Side-chain swaps in a nanobody against a MurR/RpiR regulator

The target is a MurR/RpiR family transcriptional regulator from the Streptomyces violaceusniger group.

Target sequence: MAEVGQQRRAVHVEAQQHGAAGAARPPGSLDRPGRGRIHETRRSLRADAFAAAVERLLPAEEVMIFGAGPSGIIAEYLALRLNRLGLKARHTADMGFRLPDALVPLSADDVVAIFAPARLFKEIEVIIDHAEEVGAPVVLITDALGPALGDRVAVTLLATLSASGATRETLGSLAVVDALALAVASQLGERALETSELLARLRGHFLPPNSPHYGRDE

Starting nanobody, numbered sequentially along the chain: QVQLVESGGGSVQAGGSLRLSCAASGTMVFKYNFGWFRQAPGKEREGVAALLSVTGRAYYADSVKGRFTVSLDNAKNTVYLQMNSLKPEDTALYYCAAKRARGDDDENLDDADYWGQGTQVTVSA

Co-folded model of the target and the binder:
Amino acid sequence: MAEVGQQRRAVHVEAQQHGAAGAARPPGSLDRPGRGRIHETRRSLRADAFAAAVERLLPAEEVMIFGAGPSGIIAEYLALRLNRLGLKARHTADMGFRLPDALVPLSADDVVAIFAPARLFKEIEVIIDHAEEVGAPVVLITDALGPALGDRVAVTLLATLSASGATRETLGSLAVVDALALAVASQLGERALETSELLARLRGHFLPPNSPHYGRDE
Amino acid sequence: QVQLVESGGGSVQAGGSLRLSCAASGTMVFKYNFGWFRQAPGKEREGVAALLSVTGRAYYADSVKGRFTVSLDNAKNTVYLQMNSLKPEDTALYYCAAKRARGDDDENLDDADYWGQGTQVTVSA
Repeated sequence: MAEVGQQRRAVHVEAQQHGAAGAARPPGSLDRPGRGRIHETRRSLRADAFAAAVERLLPAEEVMIFGAGPSGIIAEYLALRLNRLGLKARHTADMGFRLPDALVPLSADDVVAIFAPARLFKEIEVIIDHAEEVGAPVVLITDALGPALGDRVAVTLLATLSASGATRETLGSLAVVDALALAVASQLGERALETSELLARLRGHFLPPNSPHYGRDE
Repeated sequence: QVQLVESGGGSVQAGGSLRLSCAASGTMVFKYNFGWFRQAPGKEREGVAALLSVTGRAYYADSVKGRFTVSLDNAKNTVYLQMNSLKPEDTALYYCAAKRARGDDDENLDDADYWGQGTQVTVSA
């Protein structure tokens, strides 16, 4: 009922594959070892997925971020946030015959992020197919597409809405962007500060020479 | 073009300590997981310690657990191996290795992409 879909800003984990090998089976176990299907356990739906997403993003050579329509604006925002932290990121909202141009440079050292609240565009399938072919992990940020796509991506993050219809779906995605950016900044530590200082110096080119808020002693 | 340069090796009496350094250049250390390996004369190379740079998790061979500590200094782009309570059996050429991090990594760095030239550690009885 309502608790099943809990509308928190929680991040959910859905690791693709990892059939547990493991320990001897205790008597009376509720689990069925040897099943290769994804499980909907509560334990796997929160901090683990969020941590896994950050762990994929940090070592990436470049993060390619896709979103259609309003999600394209969210993709652009995540790219900006990651770039300000010193990670290479780019976004695309390209559809149809322009999408392949964004995919050609993708390699195994890259990571793909996809903002897809509920609709499964053909472009999303094409991106995932190509990412699988080249070996680039995919981080999917979605409200509804976990069941359809979760087995094909490295990480699924839930971008839930608190109460409402389509006009609020970007709020959940925005909250995920902010959370990801904060977590990446925390892991980068001094490196994020170095990029922030570089950004301040570059911005200085567009300010009057006497600005008290810029330059080396501010 | 990642390059790894080890230093800090030398001779020490049993029970002593040494700190090895592995200076990395040509990359950012968080893009790689690092390992320390050693090879004693007439023996095969073995893993000693691994550091998953993104998570900060460290792993150790049973023979060194509790005596050795691996760590990372991001500002100096350097990985360290602190070796305490050294034994004659620890005598070996010690190598630093780096394997590209991918986020689902484990401690196995035998197939690392880059290797240093090694630094000798000699522990006398």

Every structure and every effect on binding described here is computed, and none is measured.

1. Q: What does G103→L do in the binder's CDR3? A: The modelled interaction gets much weaker. G103 only grazes the target's E55 and R56, and with leucine there is no reliable predicted pose. The loop may need glycine's small size or flexibility. The starting design remains the incumbent.

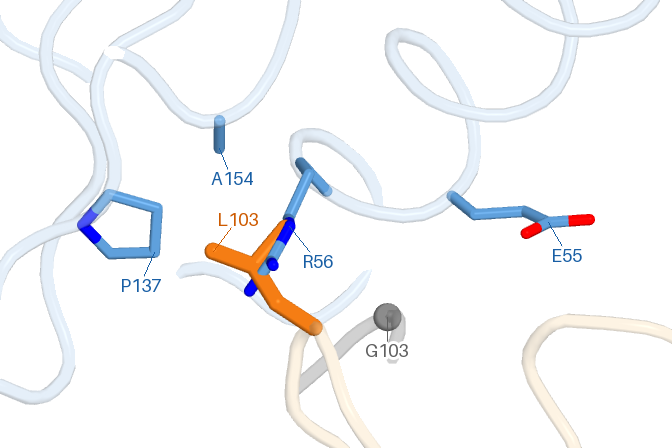
G103→L overlaid on the earlier pose, with the old side chain gray, the new one orange, and target E55, R56, P137 and A154 blue. Here and below, any dashes link polar atoms that lie close in one sampled model; only those that persist from model to model count as bonds in the text.

2. Q: What about T55→N in CDR2? A: The modelled interaction is essentially unchanged. Threonine rests against target E55, and asparagine keeps that contact while adding a hydrogen bond. However, the pose shifts and binder D104 stops packing against target R56, perhaps cancelling the gain. The swap is not kept.

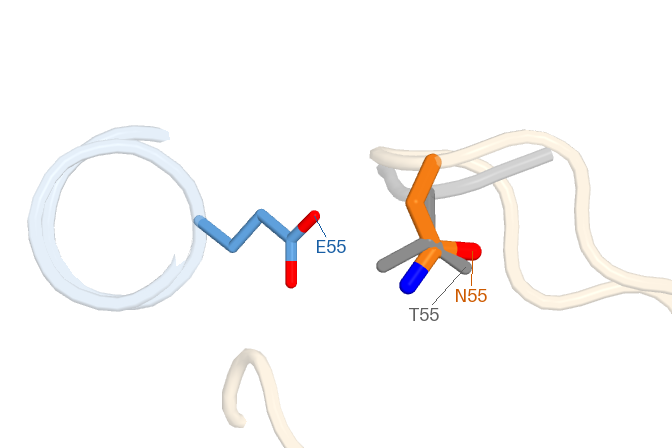
T55→N beside target E55, with the old binder overlaid on the new pose.

3. Q: How does F30→L/R100→L/R102→P fare? A: It greatly weakens the modelled interaction, leaving no trustworthy pose. In the incumbent, F30 in CDR1 lies against target L58 and L188. In CDR3, R100 forms salt bridges with target E61 and D109, while R102 hydrogen-bonds to target R56, A108 and G135. Losing the arginines could be costly, but this round cannot separate the swaps.

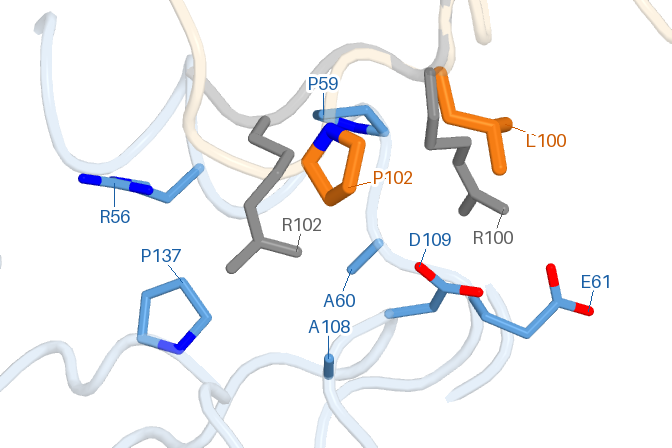
R100→L/R102→P on the earlier pose, near target R56, P59, E61, A108 and D109.

4. Q: And R102→I alone? A: The modelled interaction is far weaker, and the binder cannot be placed with confidence. R102 bonds through its backbone to target R56 and also reaches the backbones of target A108 and G135. Isoleucine's short, branched side chain cannot donate hydrogen bonds, which probably matters here.

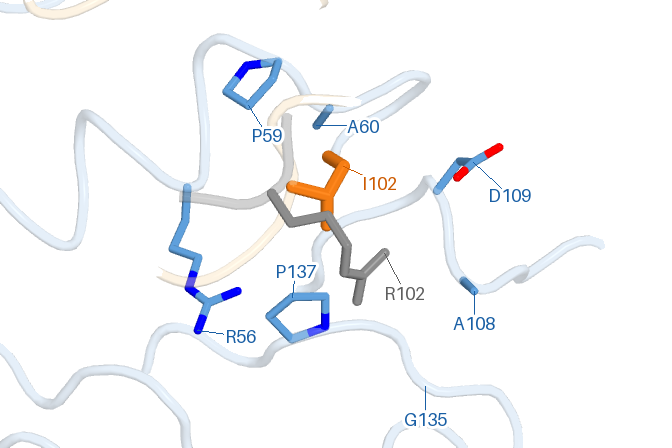
R102→I on the earlier pose, near target R56, A108, D109 and G135.

5. Q: What follows from F30→I/K31→D/R102→D? A: A much weaker modelled interaction, with no dependable pose. Binder K31 pairs with target E61, and R102 sits near target D109, so both aspartates would face acidic residues. Repulsion is plausible, though the simultaneous change to F30's hydrophobic contacts prevents assigning blame.

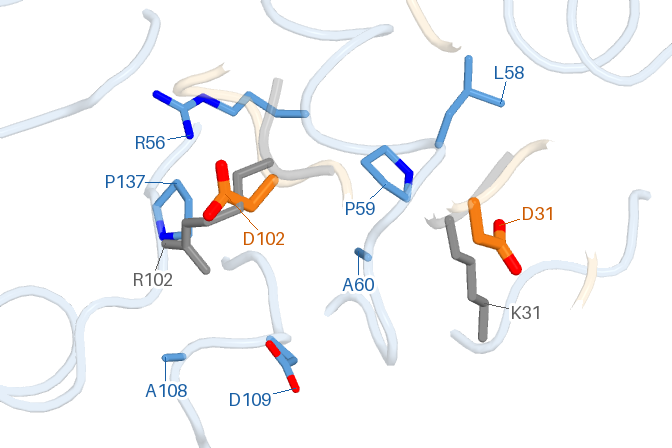
K31→D/R102→D on the earlier pose, near target R56, P59, A108 and D109.

6. Q: What does V29→W do in CDR1? A: The modelled interaction gets stronger, and this design becomes the incumbent. Valine has no steady contact, and tryptophan merely brushes target Q187. As the pose shifts, binder F30 reaches target L87 and binder K31 bonds to the backbone of target A60, while binder D104 loses its packing and salt bridge with target R56. The benefit may therefore be indirect.

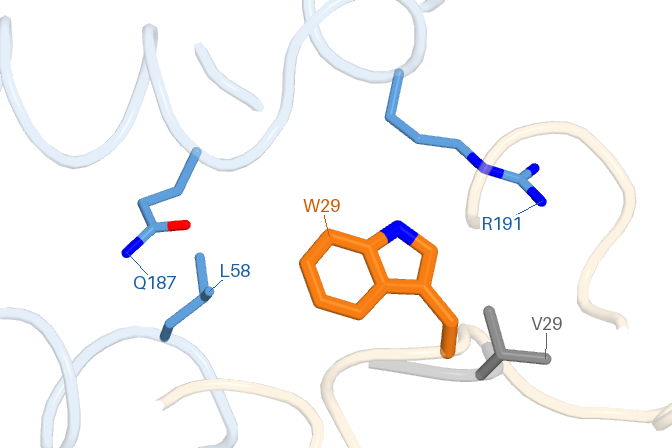
V29→W with target L58, Q187 and R191.

7. Q: How about F34→W/T55→N/D105→R? A: This strengthens the modelled interaction, and all three swaps carry forward. Binder D105 has no steady partner, whereas R105 forms a salt bridge with target E55. Binder position 55 still packs against E55, and position 34 makes no lasting target contact either way. In the shifted pose, binder G103 gains a backbone hydrogen bond to target R56, and binder V54 leaves target P59. The new charge pair is a likely contributor, but it is not tested alone.

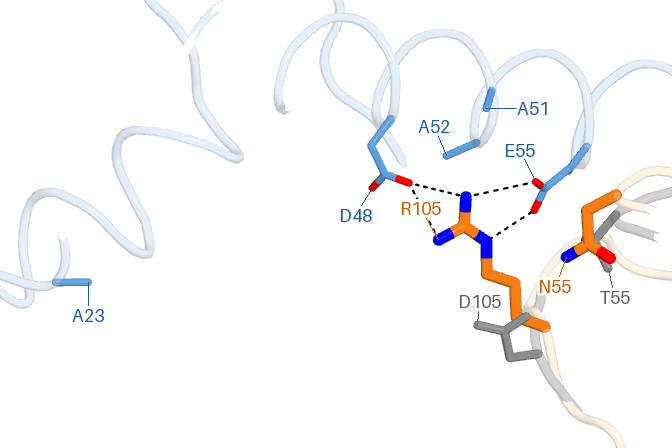
T55→N/D105→R with target D48, A51, A52 and E55.

8. Q: What happens with D104→W in CDR3? A: The modelled interaction weakens sharply, and no convincing pose emerges. D104 now only skims target R56, so its contacts do not explain a loss this large. Tryptophan may crowd or reshape the loop.

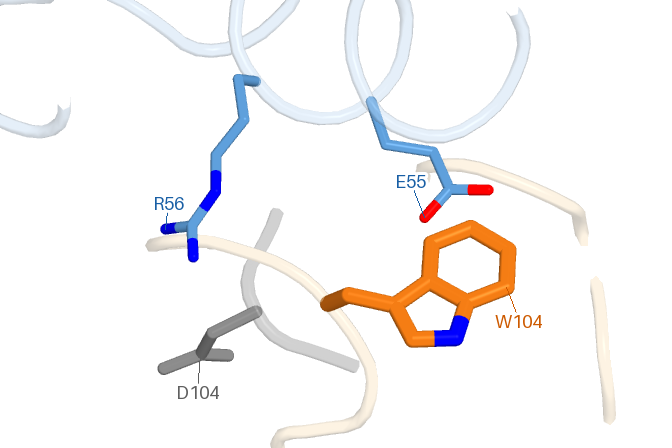
D104→W on the earlier pose, beside target E55 and R56.

9. Q: Where does R100→L/G103→Q lead? A: To a far weaker modelled interaction, without a reliable pose. Leucine cannot reproduce R100's salt bridge to target E61, and glutamine may distort the backbone through which G103 bonds to target R56. Either swap could be responsible.

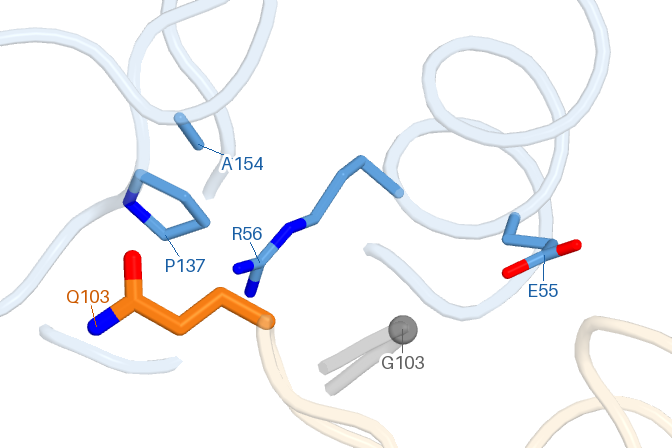
G103→Q on the earlier pose, near target E55, R56, P137 and A154.

10. Q: What is the effect of R102→Y? A: The modelled interaction becomes much weaker, and the binder's placement is uncertain. In the incumbent, R102 hydrogen-bonds to target R56 and A108 and forms a salt bridge with target D109. Tyrosine, like isoleucine, is uncharged, suggesting that this site favors arginine's charge and flexible reach.

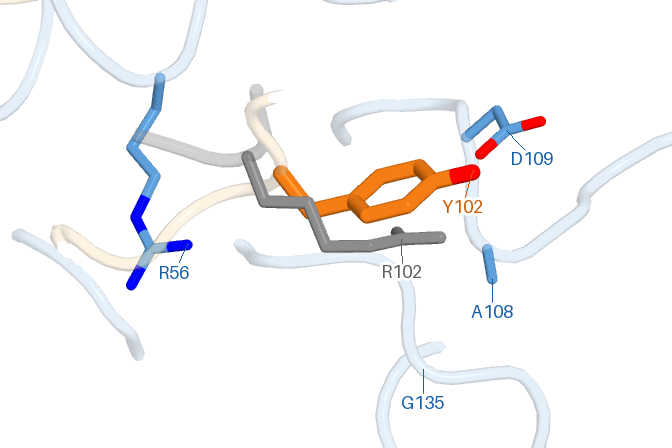
R102→Y on the earlier pose, near target R56, A108, D109 and G135.

11. Q: What does F30→L do by itself? A: The modelled interaction stays about level, so the incumbent stands. Phenylalanine touches target L58, L87 and L188, while leucine keeps only L58. With the shift in pose, binder K31 trades its bond to target A60 for a salt bridge with target E61, and binder V54 regains target P59. These gains may offset the lost packing.

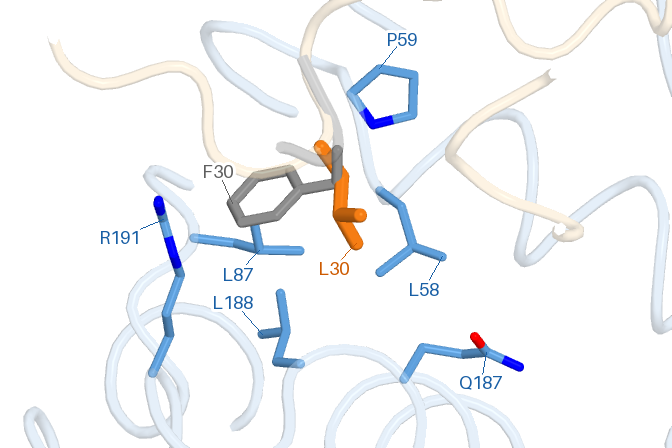
F30→L with target L58, P59, L87 and L188.

12. Q: What about F30→W/R100→I? A: The modelled interaction is much weaker, with no credible pose. Tryptophan may be too large for F30's place among the target's leucines, and isoleucine removes the charge that R100 offers target E61. The two effects cannot be separated.

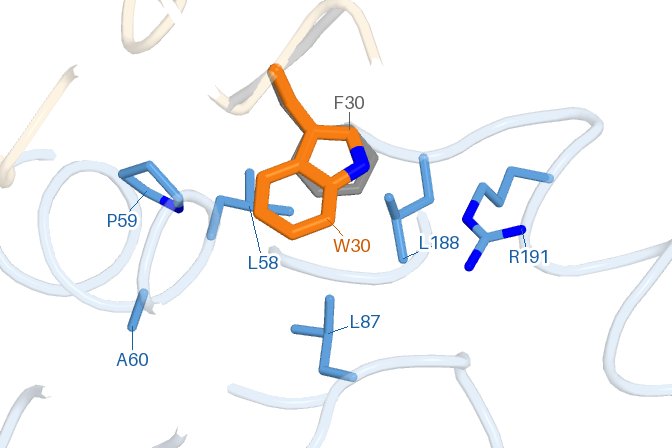
F30→W on the earlier pose, near target L58, L87, L188 and R191.

13. Q: How does V54→Y/D104→W turn out? A: It leaves the modelled interaction far weaker and the pose unresolved. Binder V54 nestles against target E55 and L58, while D104 lightly touches target R56. Since D104→W alone causes a large loss in round 8, we learn little about the tyrosine.

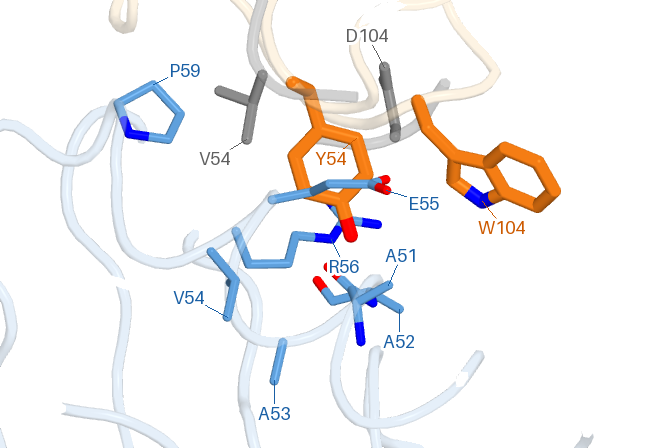
Binder V54→Y/D104→W on the earlier pose, near target A51, A52, E55, R56 and P59.

14. Q: And F30→W/R100→Y? A: Again the modelled interaction gets much weaker, and no pose is dependable. Tyrosine cannot replace R100's salt bridge to target E61, and tryptophan adds bulk where F30 meets target L58, L87 and L188. As in round 12, either may account for the loss.

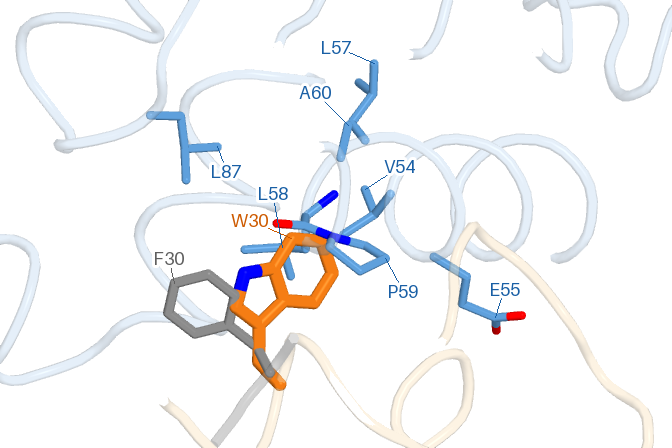
F30→W on the earlier pose, near target L58, P59, A60 and L87.

15. Q: What comes of F30→I/D111→N? A: A stronger modelled interaction, and both swaps are kept. Of F30's three target leucines, isoleucine retains only L58. Binder position 111 has no steady target contact before or after. The pose shifts: binder K31 leaves target P59 and A60 to pair with E61, binder V54 regains target P59, and binder R100 packs against target D109. Much of this also happens in round 11 without a gain, so the contacts do not fully explain the result, and neither swap can take sole credit.

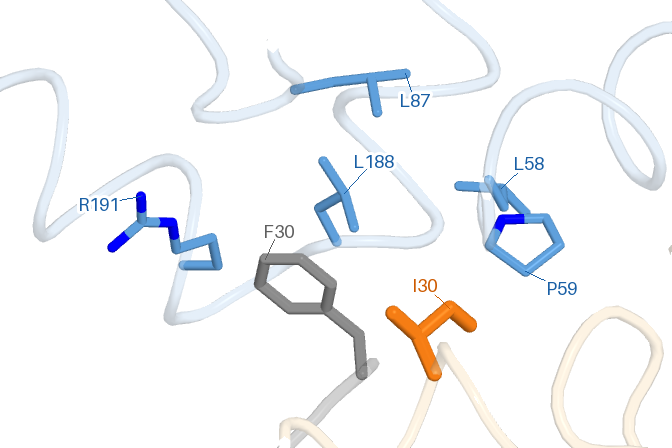
F30→I with target L58, P59, L87 and L188.

The best design carries V29→W/F30→I/F34→W/T55→N/D105→R/D111→N. Its interface is confidently predicted, and its modelled interaction is far stronger than that of the starting nanobody.

Final sequence: QVQLVESGGGSVQAGGSLRLSCAASGTMWIKYNWGWFRQAPGKEREGVAALLSVNGRAYYADSVKGRFTVSLDNAKNTVYLQMNSLKPEDTALYYCAAKRARGDRDENLDNADYWGQGTQVTVSA

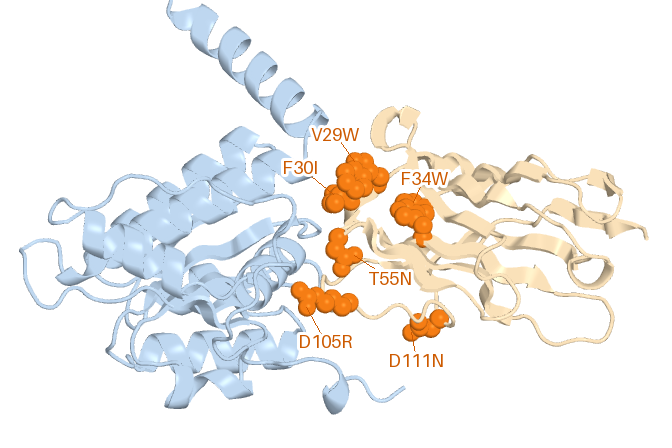
The final complex, with the target pale blue, the binder pale orange, and side chains that differ from the start as orange spheres.

What, then, does this target want? The predictions favor positive side chains facing its acidic residues: binder K31 at target E61, R100 at E61 and D109, R102 at D109, and R105 at D48 and E55. They also favor a CDR3 that hydrogen-bonds to target R56 through the backbones of R102 and G103, and to the target's backbone at P59 and A108.

Beside these polar contacts, the predictions favor modest hydrophobic side chains at binder positions 30, 54 and 101, covering target L58 and P59. Phenylalanine, leucine and isoleucine all fit at 30. Binder M28 and N55 rest against target R191 and E55 respectively, and tryptophan at binder position 29 helps despite little direct contact.

The clearest things to avoid in the modelled binder are replacing R102 with an uncharged residue and adding bulk at G103 or D104. Replacing R100 or placing tryptophan at 30 also looks risky, although each appears only alongside other swaps.